A binder for this site has to solve a problem of mixed chemistry. The target, a glyoxalase/bleomycin resistance protein/dioxygenase from Bacillota, presents strands and loops in which nonpolar side chains lie beside charged groups and exposed backbone. Covering the nonpolar surface is generally favorable, but each polar group buried along with it loses water and needs a new partner.

The target sequence is: MYKGLGHIALTVADMDASISFYCRQLGFEEAFAIHDDEGNPWIEYIKIAPGQFIELFHGGRVHVETAPGTIGFNHLCVEVTDMAALVRHLNEQGVPIDVGPLRGKDFNEQCWVTDPDGNPIEFMAIDPRSPHVKS

The starting binder, a nanobody (VHH) of 116 residues, is: QLQLVESGGGLVQAGGSLRLSCTASGSVYNPGWFRQGPGKEREFVAYIIYRMGISYYADSVKGRFTISRDNAKNTLYLQMNSLKSEDTAVYYCAAYPGANRNKLVWGKGTRVTVSS

In silico complex, binder last:
Amino acid sequence: MYKGLGHIALTVADMDASISFYCRQLGFEEAFAIHDDEGNPWIEYIKIAPGQFIELFHGGRVHVETAPGTIGFNHLCVEVTDMAALVRHLNEQGVPIDVGPLRGKDFNEQCWVTDPDGNPIEFMAIDPRSPHVKS
Amino acid sequence: QLQLVESGGGLVQAGGSLRLSCTASGSVYNPGWFRQGPGKEREFVAYIIYRMGISYYADSVKGRFTISRDNAKNTLYLQMNSLKSEDTAVYYCAAYPGANRNKLVWGKGTRVTVSS
């Protein structure tokens, strides 16, 4: 019945900054754009992997309050093949690493960055010992 | 606009304790502590991701350091116990501004020297 996760969607304050971050710095592919009925840019699609996208919506102006315990969307996790290579890439592109690299209780390696709108992004390299492999 | 001011650094003997403070001039989002030792790159020490509701620690400081906040004083703390000579560094407070989260803001740093 279900084929997987198709996309997540973010509303962004500065589309040029978000495209620069996700495409130039992280290396994702800018796939295509959707325009509104008046011909103005509306949604930018960023390809993470085959069939998996981030949708970026123009027009963000107000942040949701975020304190410990706030209910809602928590974070985006992107699986990577090689944590050391990812860390080198992030450093080369000038992306600050907020947390890690470190090994979690699930045995997986992780590190965290922040996108231009304050969304936390986890990068995770799956370890063969992890519950993720056995699930 | 957002300003972060660290205090509490100094000279301490190995095995001792020290508490660092970071006072913010405005609201902050996802604050943390970083450090830079002599001849080394700046590294993460402790960081709070608000959406996760937990704090993260570098492996080298787990069990010895504790990050905490006092919202009434708009102040971030780093309690450092069981200090080692390898903890010698300039310690920096960092945070995203609560109203404009696009760039991590840094304090000027406070020096911690751990003598044997």

Numbering is sequential along each chain and follows no antibody scheme. All structures and outcomes here are computed predictions, untested by experiment. Each variant is compared with the parent, meaning the best design up to that point.

The first variant makes the change Y56K. In the starting design, the binder's Y56 rests against V99 and W112 of the target. The variant is predicted to bind worse, and it has no reliable placement on the target from which to read new contacts. A flexible chain ending in a charge is probably a poor substitute for a ring over these two nonpolar residues.

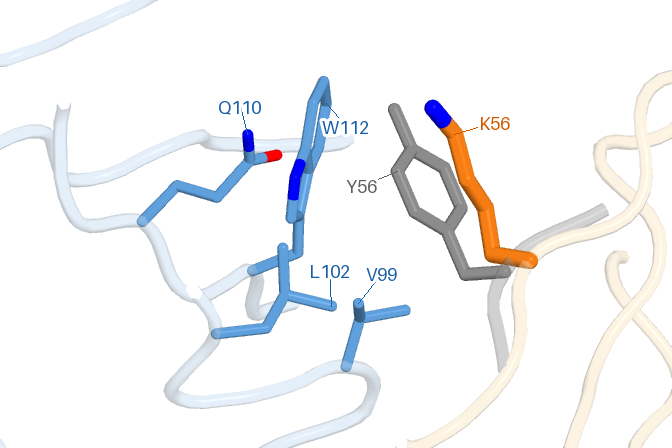
Y56K is laid onto the parent's pose, with the old side chain in gray, the new one in orange, and target V99, L102, Q110 and W112 in blue. Here and below, any dashes link polar atoms that lie close in one sampled model; only those that persist from model to model count as bonds in the text.

M52N replaces a methionine that touches the target's H75 and W112. This change is predicted to diminish binding, and the position of the asparagine is uncertain. Being shorter and more polar, it may be unable to lie along those two rings as methionine does.

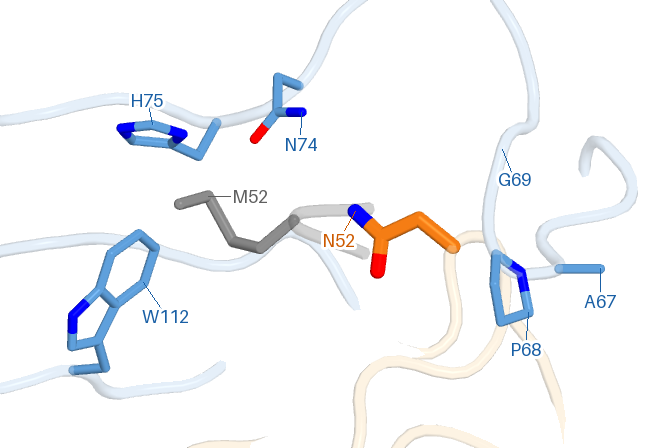
M52N is overlaid on the parent's pose near target N74, H75 and W112.

R101Y alters an arginine that contacts target H63 and G118 and donates a hydrogen bond to target T66, all in loops. The variant underperforms in silico, with no dependable bound structure. A stiff ring may not follow the path that arginine takes between these loops. The starting design remains the parent.

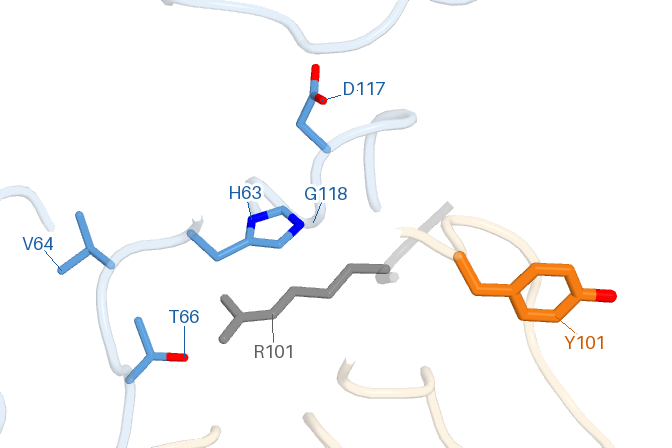
R101Y is overlaid on the parent's pose near target H63, T66 and G118.

One position along, N102G removes a side chain that sits against the target's P116. This variant is predicted to bind better. The glycine only grazes that proline, but elsewhere the binder's F34 and Y96 gain packing against target D98. The benefit may therefore be indirect, with a small, flexible residue letting the binder settle more closely. N102G is carried forward into the new parent.

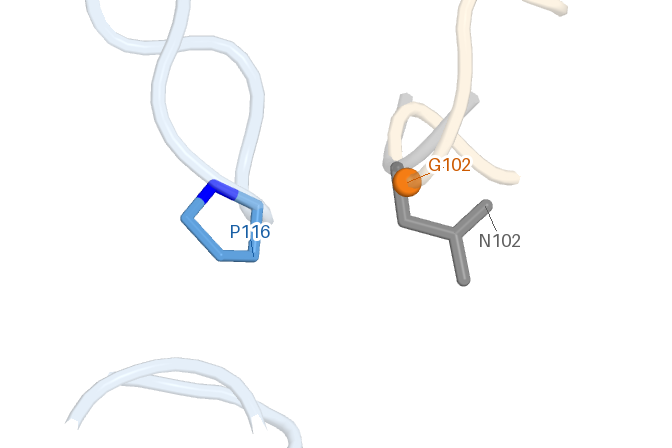
N102G is shown beside target P116.

R51A trims to a methyl group an arginine that, in this parent, leans on the target's loop residue N74. The variant is predicted to bind much worse, and no trustworthy complex emerges. Alanine probably leaves the loop without a partner, since it has neither arginine's reach nor its hydrogen-bonding tip.

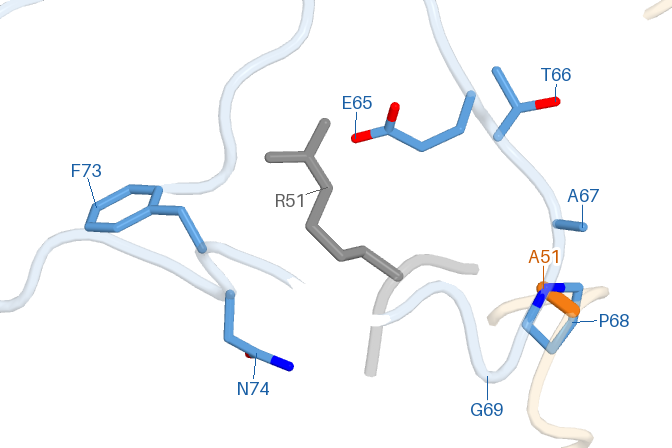
R51A is superimposed on the parent's pose by target T66, F73 and N74.

Y56I puts a branched, nonpolar side chain in place of the tyrosine covering target V99 and W112. It underperforms by a wide margin in silico, leaving its contacts unresolved. Taken with Y56K, this suggests that the position needs something particular to tyrosine, most likely its broad, flat ring, beyond simple hydrophobicity.

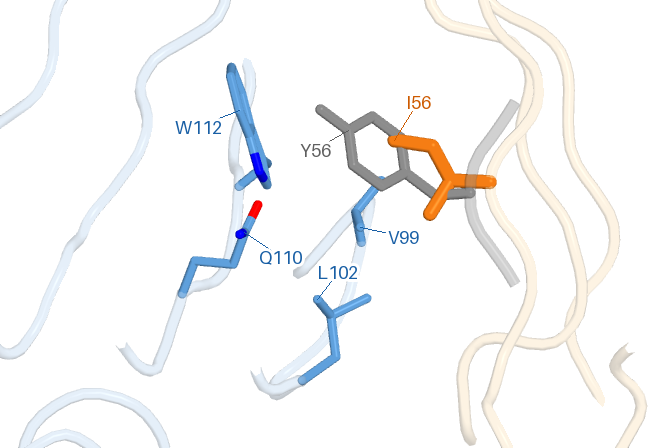
Y56I is shown with target V99, L102, Q110 and W112.

M52F brings an aromatic ring to the spot where the parent's methionine meets target W112. The change is predicted to diminish binding sharply, and the binder cannot be placed with confidence. Phenylalanine keeps the nonpolar character, so shape is the likely difficulty: methionine can bend into spaces that exclude a rigid ring.

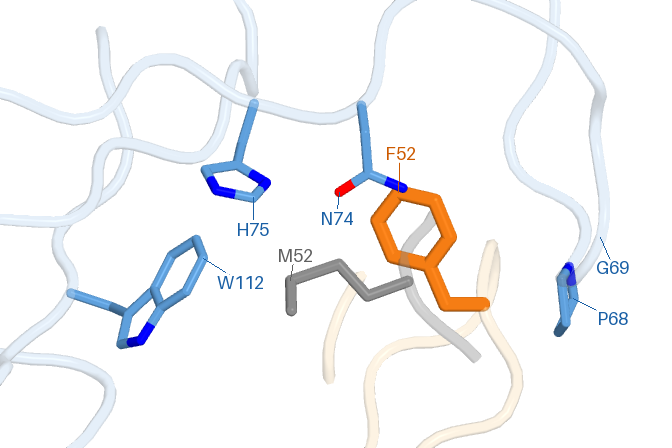
M52F is laid onto the parent's pose beside target N74, H75 and W112.

I49Y changes an isoleucine nestled among the target's V99, W112 and P120. This variant is predicted to bind far worse and yields no credible bound arrangement. One possible cause is the tyrosine hydroxyl, which would be costly to bury among largely nonpolar neighbors without a hydrogen-bond partner.

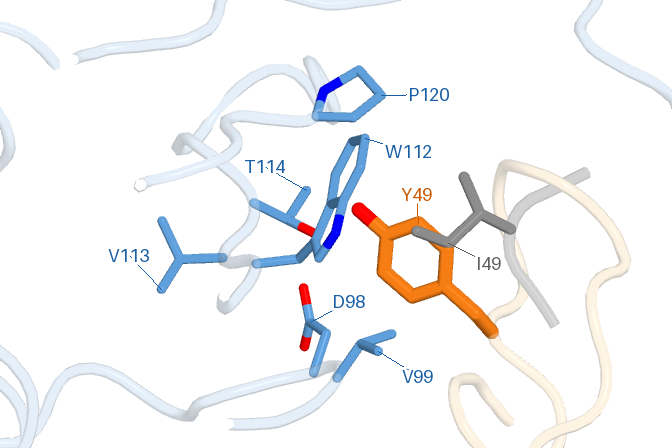
I49Y is shown among target V99, W112, T114 and P120.

R51G deletes the whole side chain that lies against target N74. It underperforms severely in silico, with no clear docking geometry. As with alanine, the lost reach may be responsible, and glycine could also loosen the binder's loop.

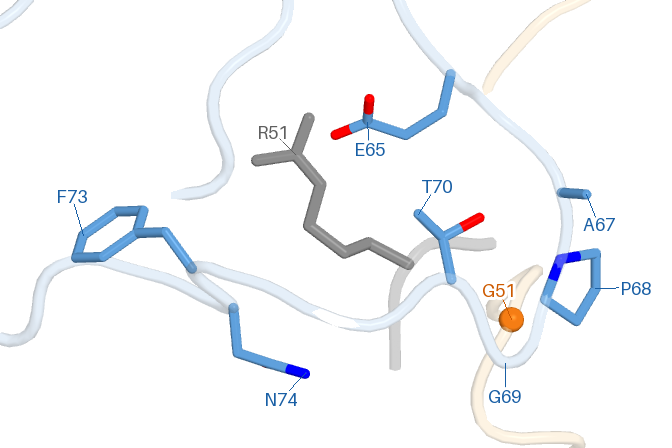
R51G is overlaid on the parent's pose near target T70, F73 and N74.

G102I adds bulk where the parent's glycine makes only glancing contact with target P116. The variant is predicted to bind much worse, and its contacts cannot be assigned. Glycine ranks above both asparagine and isoleucine here, which suggests that the binder's loop needs either the room or the backbone freedom that glycine provides.

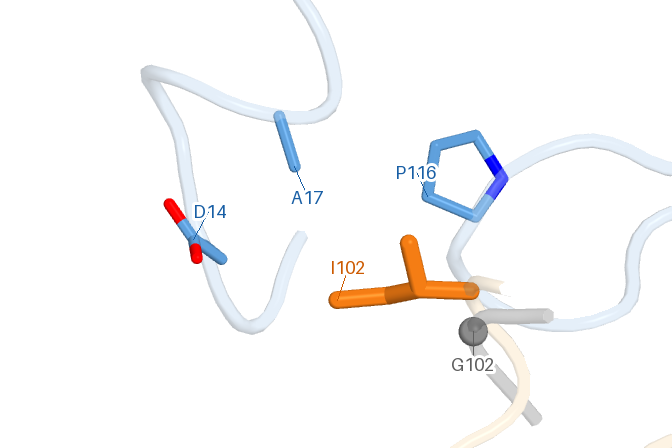
G102I is shown with target D14, A17 and P116.

Y96K replaces a tyrosine that hydrogen-bonds to target D98 and lies against both that residue and target T114. The change is predicted to diminish binding greatly, and no reliable complex is obtained. A positive charge near an aspartate is apparently not enough. Lysine's slender chain and single amino group may fail to make up for the ring's packing and hydrogen bond.

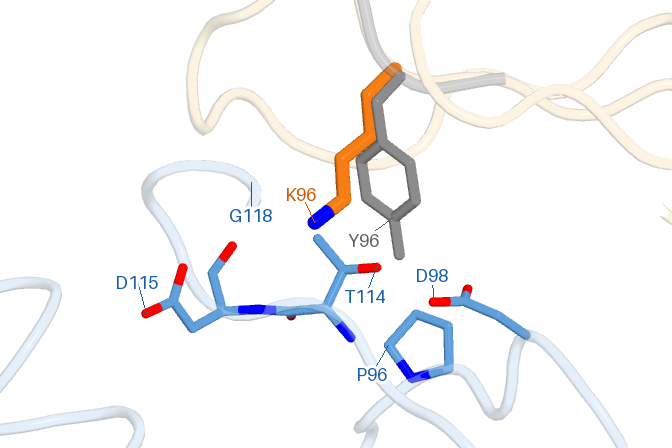
Y96K is superimposed on the parent's pose near target P96, D98 and T114.

R101Q substitutes a shorter, neutral side chain for the arginine that spans target H63 and G118. The variant underperforms markedly in silico, without a settled position on the target. Glutamine can still form hydrogen bonds, so the missing feature could be length, charge or both.

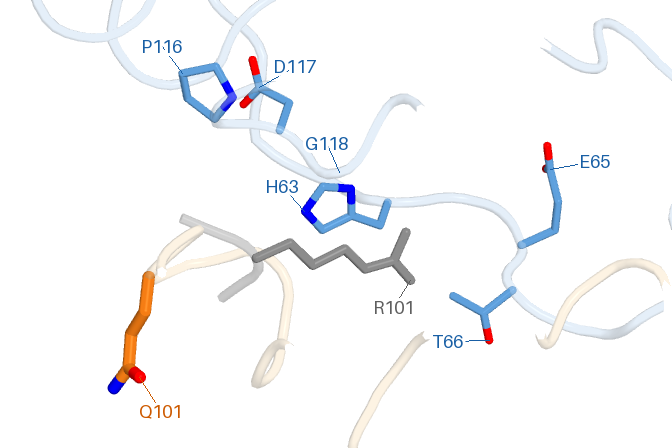
R101Q is laid onto the parent's pose by target H63, T66 and G118.

R51I places a compact hydrocarbon where arginine meets target N74. This variant is predicted to bind far worse, and how it would sit is unclear. Isoleucine joins alanine and glycine in falling well short, consistent with a loop region that favors a long side chain with a polar end.

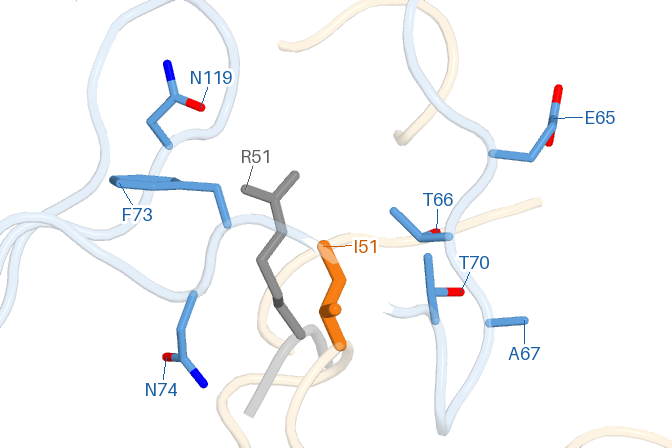
R51I is shown with target T66, T70, N74 and N119.

R101K keeps the positive charge of the residue touching target H63 and G118 but alters the group that carries it. The change is predicted to diminish binding steeply, and it gives no dependable contacts. With tyrosine, glutamine and lysine all ranking below arginine, the likely requirement is the full reach and flat shape of its guanidinium group.

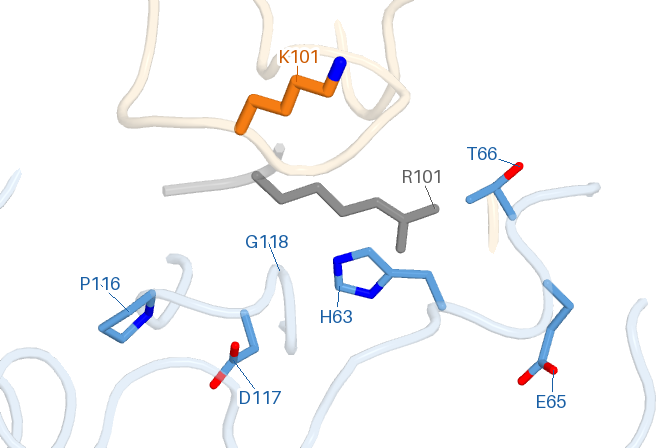
R101K is overlaid on the parent's pose near target H63, E65, D117 and G118.

M52K exchanges the methionine on target W112 for a similarly flexible but charged chain. It underperforms heavily in silico, again with no convincing bound structure. The cost of stripping water from the amino group is a plausible reason. Asparagine, phenylalanine and lysine each lack part of methionine's combination of length, pliability and low polarity.

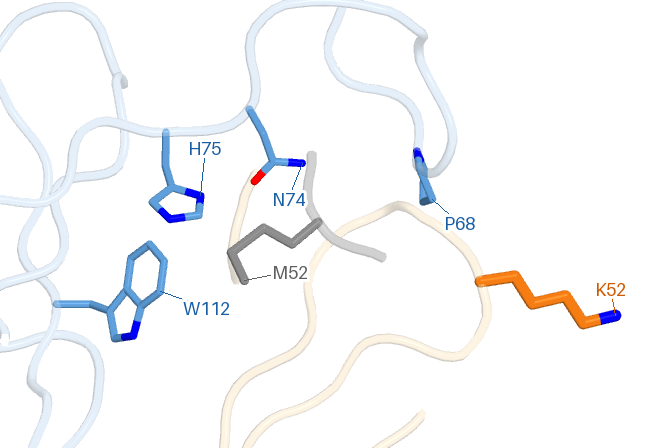
M52K is superimposed on the parent's pose beside target P68, N74, H75 and W112.

Y96R, made on the parent that still carries only N102G, replaces the tyrosine that contacts target D98 and T114. This variant is predicted to bind much better. The arginine forms a salt bridge with the aspartate while keeping contact with the threonine. The contrast with lysine points to geometry as well as charge: a guanidinium group reaches farther, can offer a carboxylate two hydrogen bonds, and retains a flat face for packing. Y96R joins N102G in the parent.

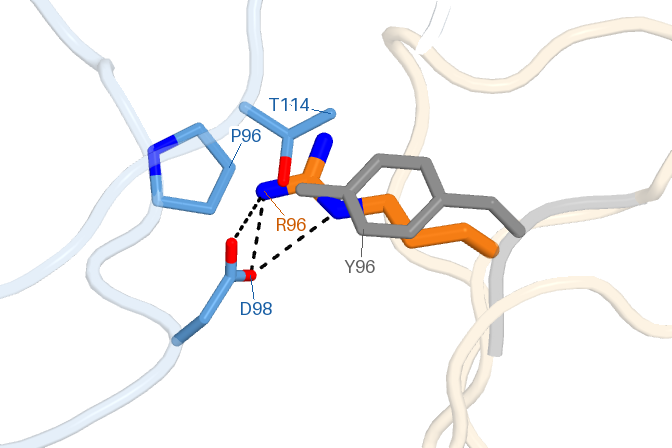
Y96R is shown with target P96, D98 and T114.

I49F enlarges an isoleucine that, in this parent, touches target W112 and P120. The change is predicted to boost binding. Phenylalanine keeps both contacts and also reaches target V99. Its neighbors shift too: the binder's Y50 gains contact with target T66, while the binder's R51 gives up target N74, N119 and P120 in favor of T66 and T70. The ring probably fills the nonpolar patch more completely, though the rearrangement may contribute. This result also supports the hydroxyl as the trouble in I49Y, with the caution that tyrosine was tried on a different parent. I49F is carried forward.

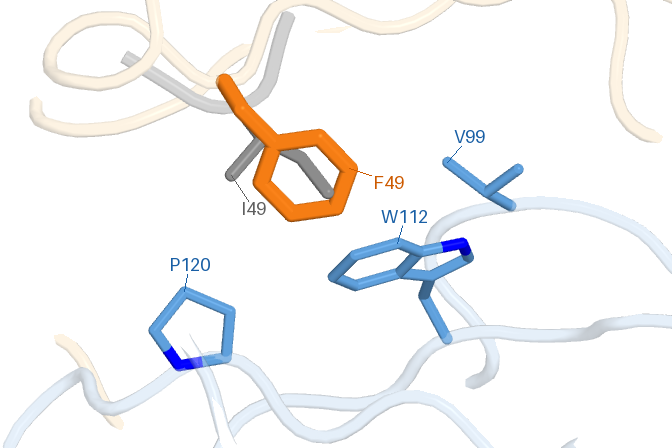
I49F is shown against target V99, W112 and P120.

F49L swaps that ring, with its contacts to target V99, W112 and P120, for a smaller aliphatic side chain. The variant is predicted to bind much worse. Leucine still meets the valine and tryptophan but loses the proline. The binder's R51 moves away from target T66 and T70 and returns to target N74, where it makes a backbone hydrogen bond, and the binder's Y47 loses its hydrogen bond to target D98. Filling this patch less fully seems to affect how the surrounding residues are seated, and the parent keeps its phenylalanine.

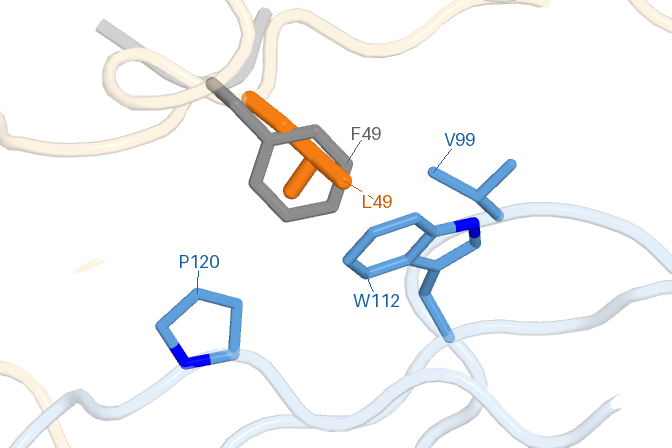
F49L is shown against target V99, W112 and P120.

The best design of the series is I49F/Y96R/N102G, which far outperforms the starting design in silico and has a confidently modelled interface. Its sequence is: QLQLVESGGGLVQAGGSLRLSCTASGSVYNPGWFRQGPGKEREFVAYIFYRMGISYYADSVKGRFTISRDNAKNTLYLQMNSLKSEDTAVYYCAARPGANRGKLVWGKGTRVTVSS

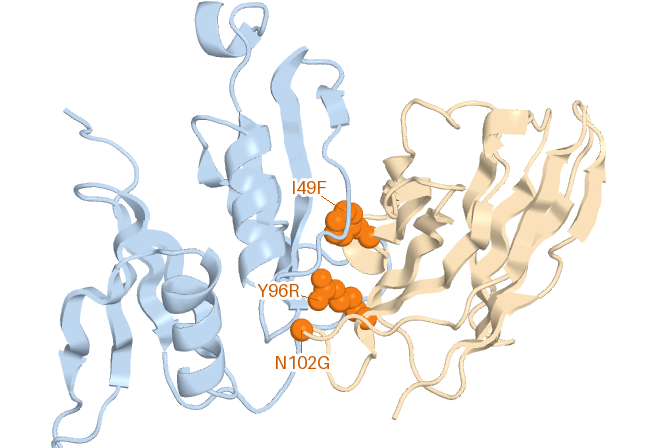
The whole final complex is shown with the target in pale blue, the binder in pale orange, and the side chains changed by I49F/Y96R/N102G as orange spheres.

The predictions favor a binder that covers the target's nonpolar patch at V99, W112 and P120 with closely fitting side chains. On the binder, that means phenylalanine at 49, flexible methionine at 52 and tyrosine at 56. The binder's F44 and Y47 also contact target V99, and its Y29 and Y50 contact target T66, although no variant tests these four positions.

Around that patch, the predictions favor three binder arginines. R96 pairs with target D98, R101 lies against target H63 and G118, and R51 hydrogen-bonds to the backbone of target I71 and F73 in the final model. At binder position 102 they favor glycine, whose backbone forms a hydrogen bond with that of target P116 in the same model.

The changes to avoid in the binder, on this computed evidence, are lysine at 52 or 56, a short polar group or rigid ring at 52, isoleucine at 56, tyrosine or leucine at 49, bulk at 102, and shorter side chains at 51 or 101. Lysine does not stand in for arginine at either 96 or 101, so this target appears to want a particular shape as much as a particular charge.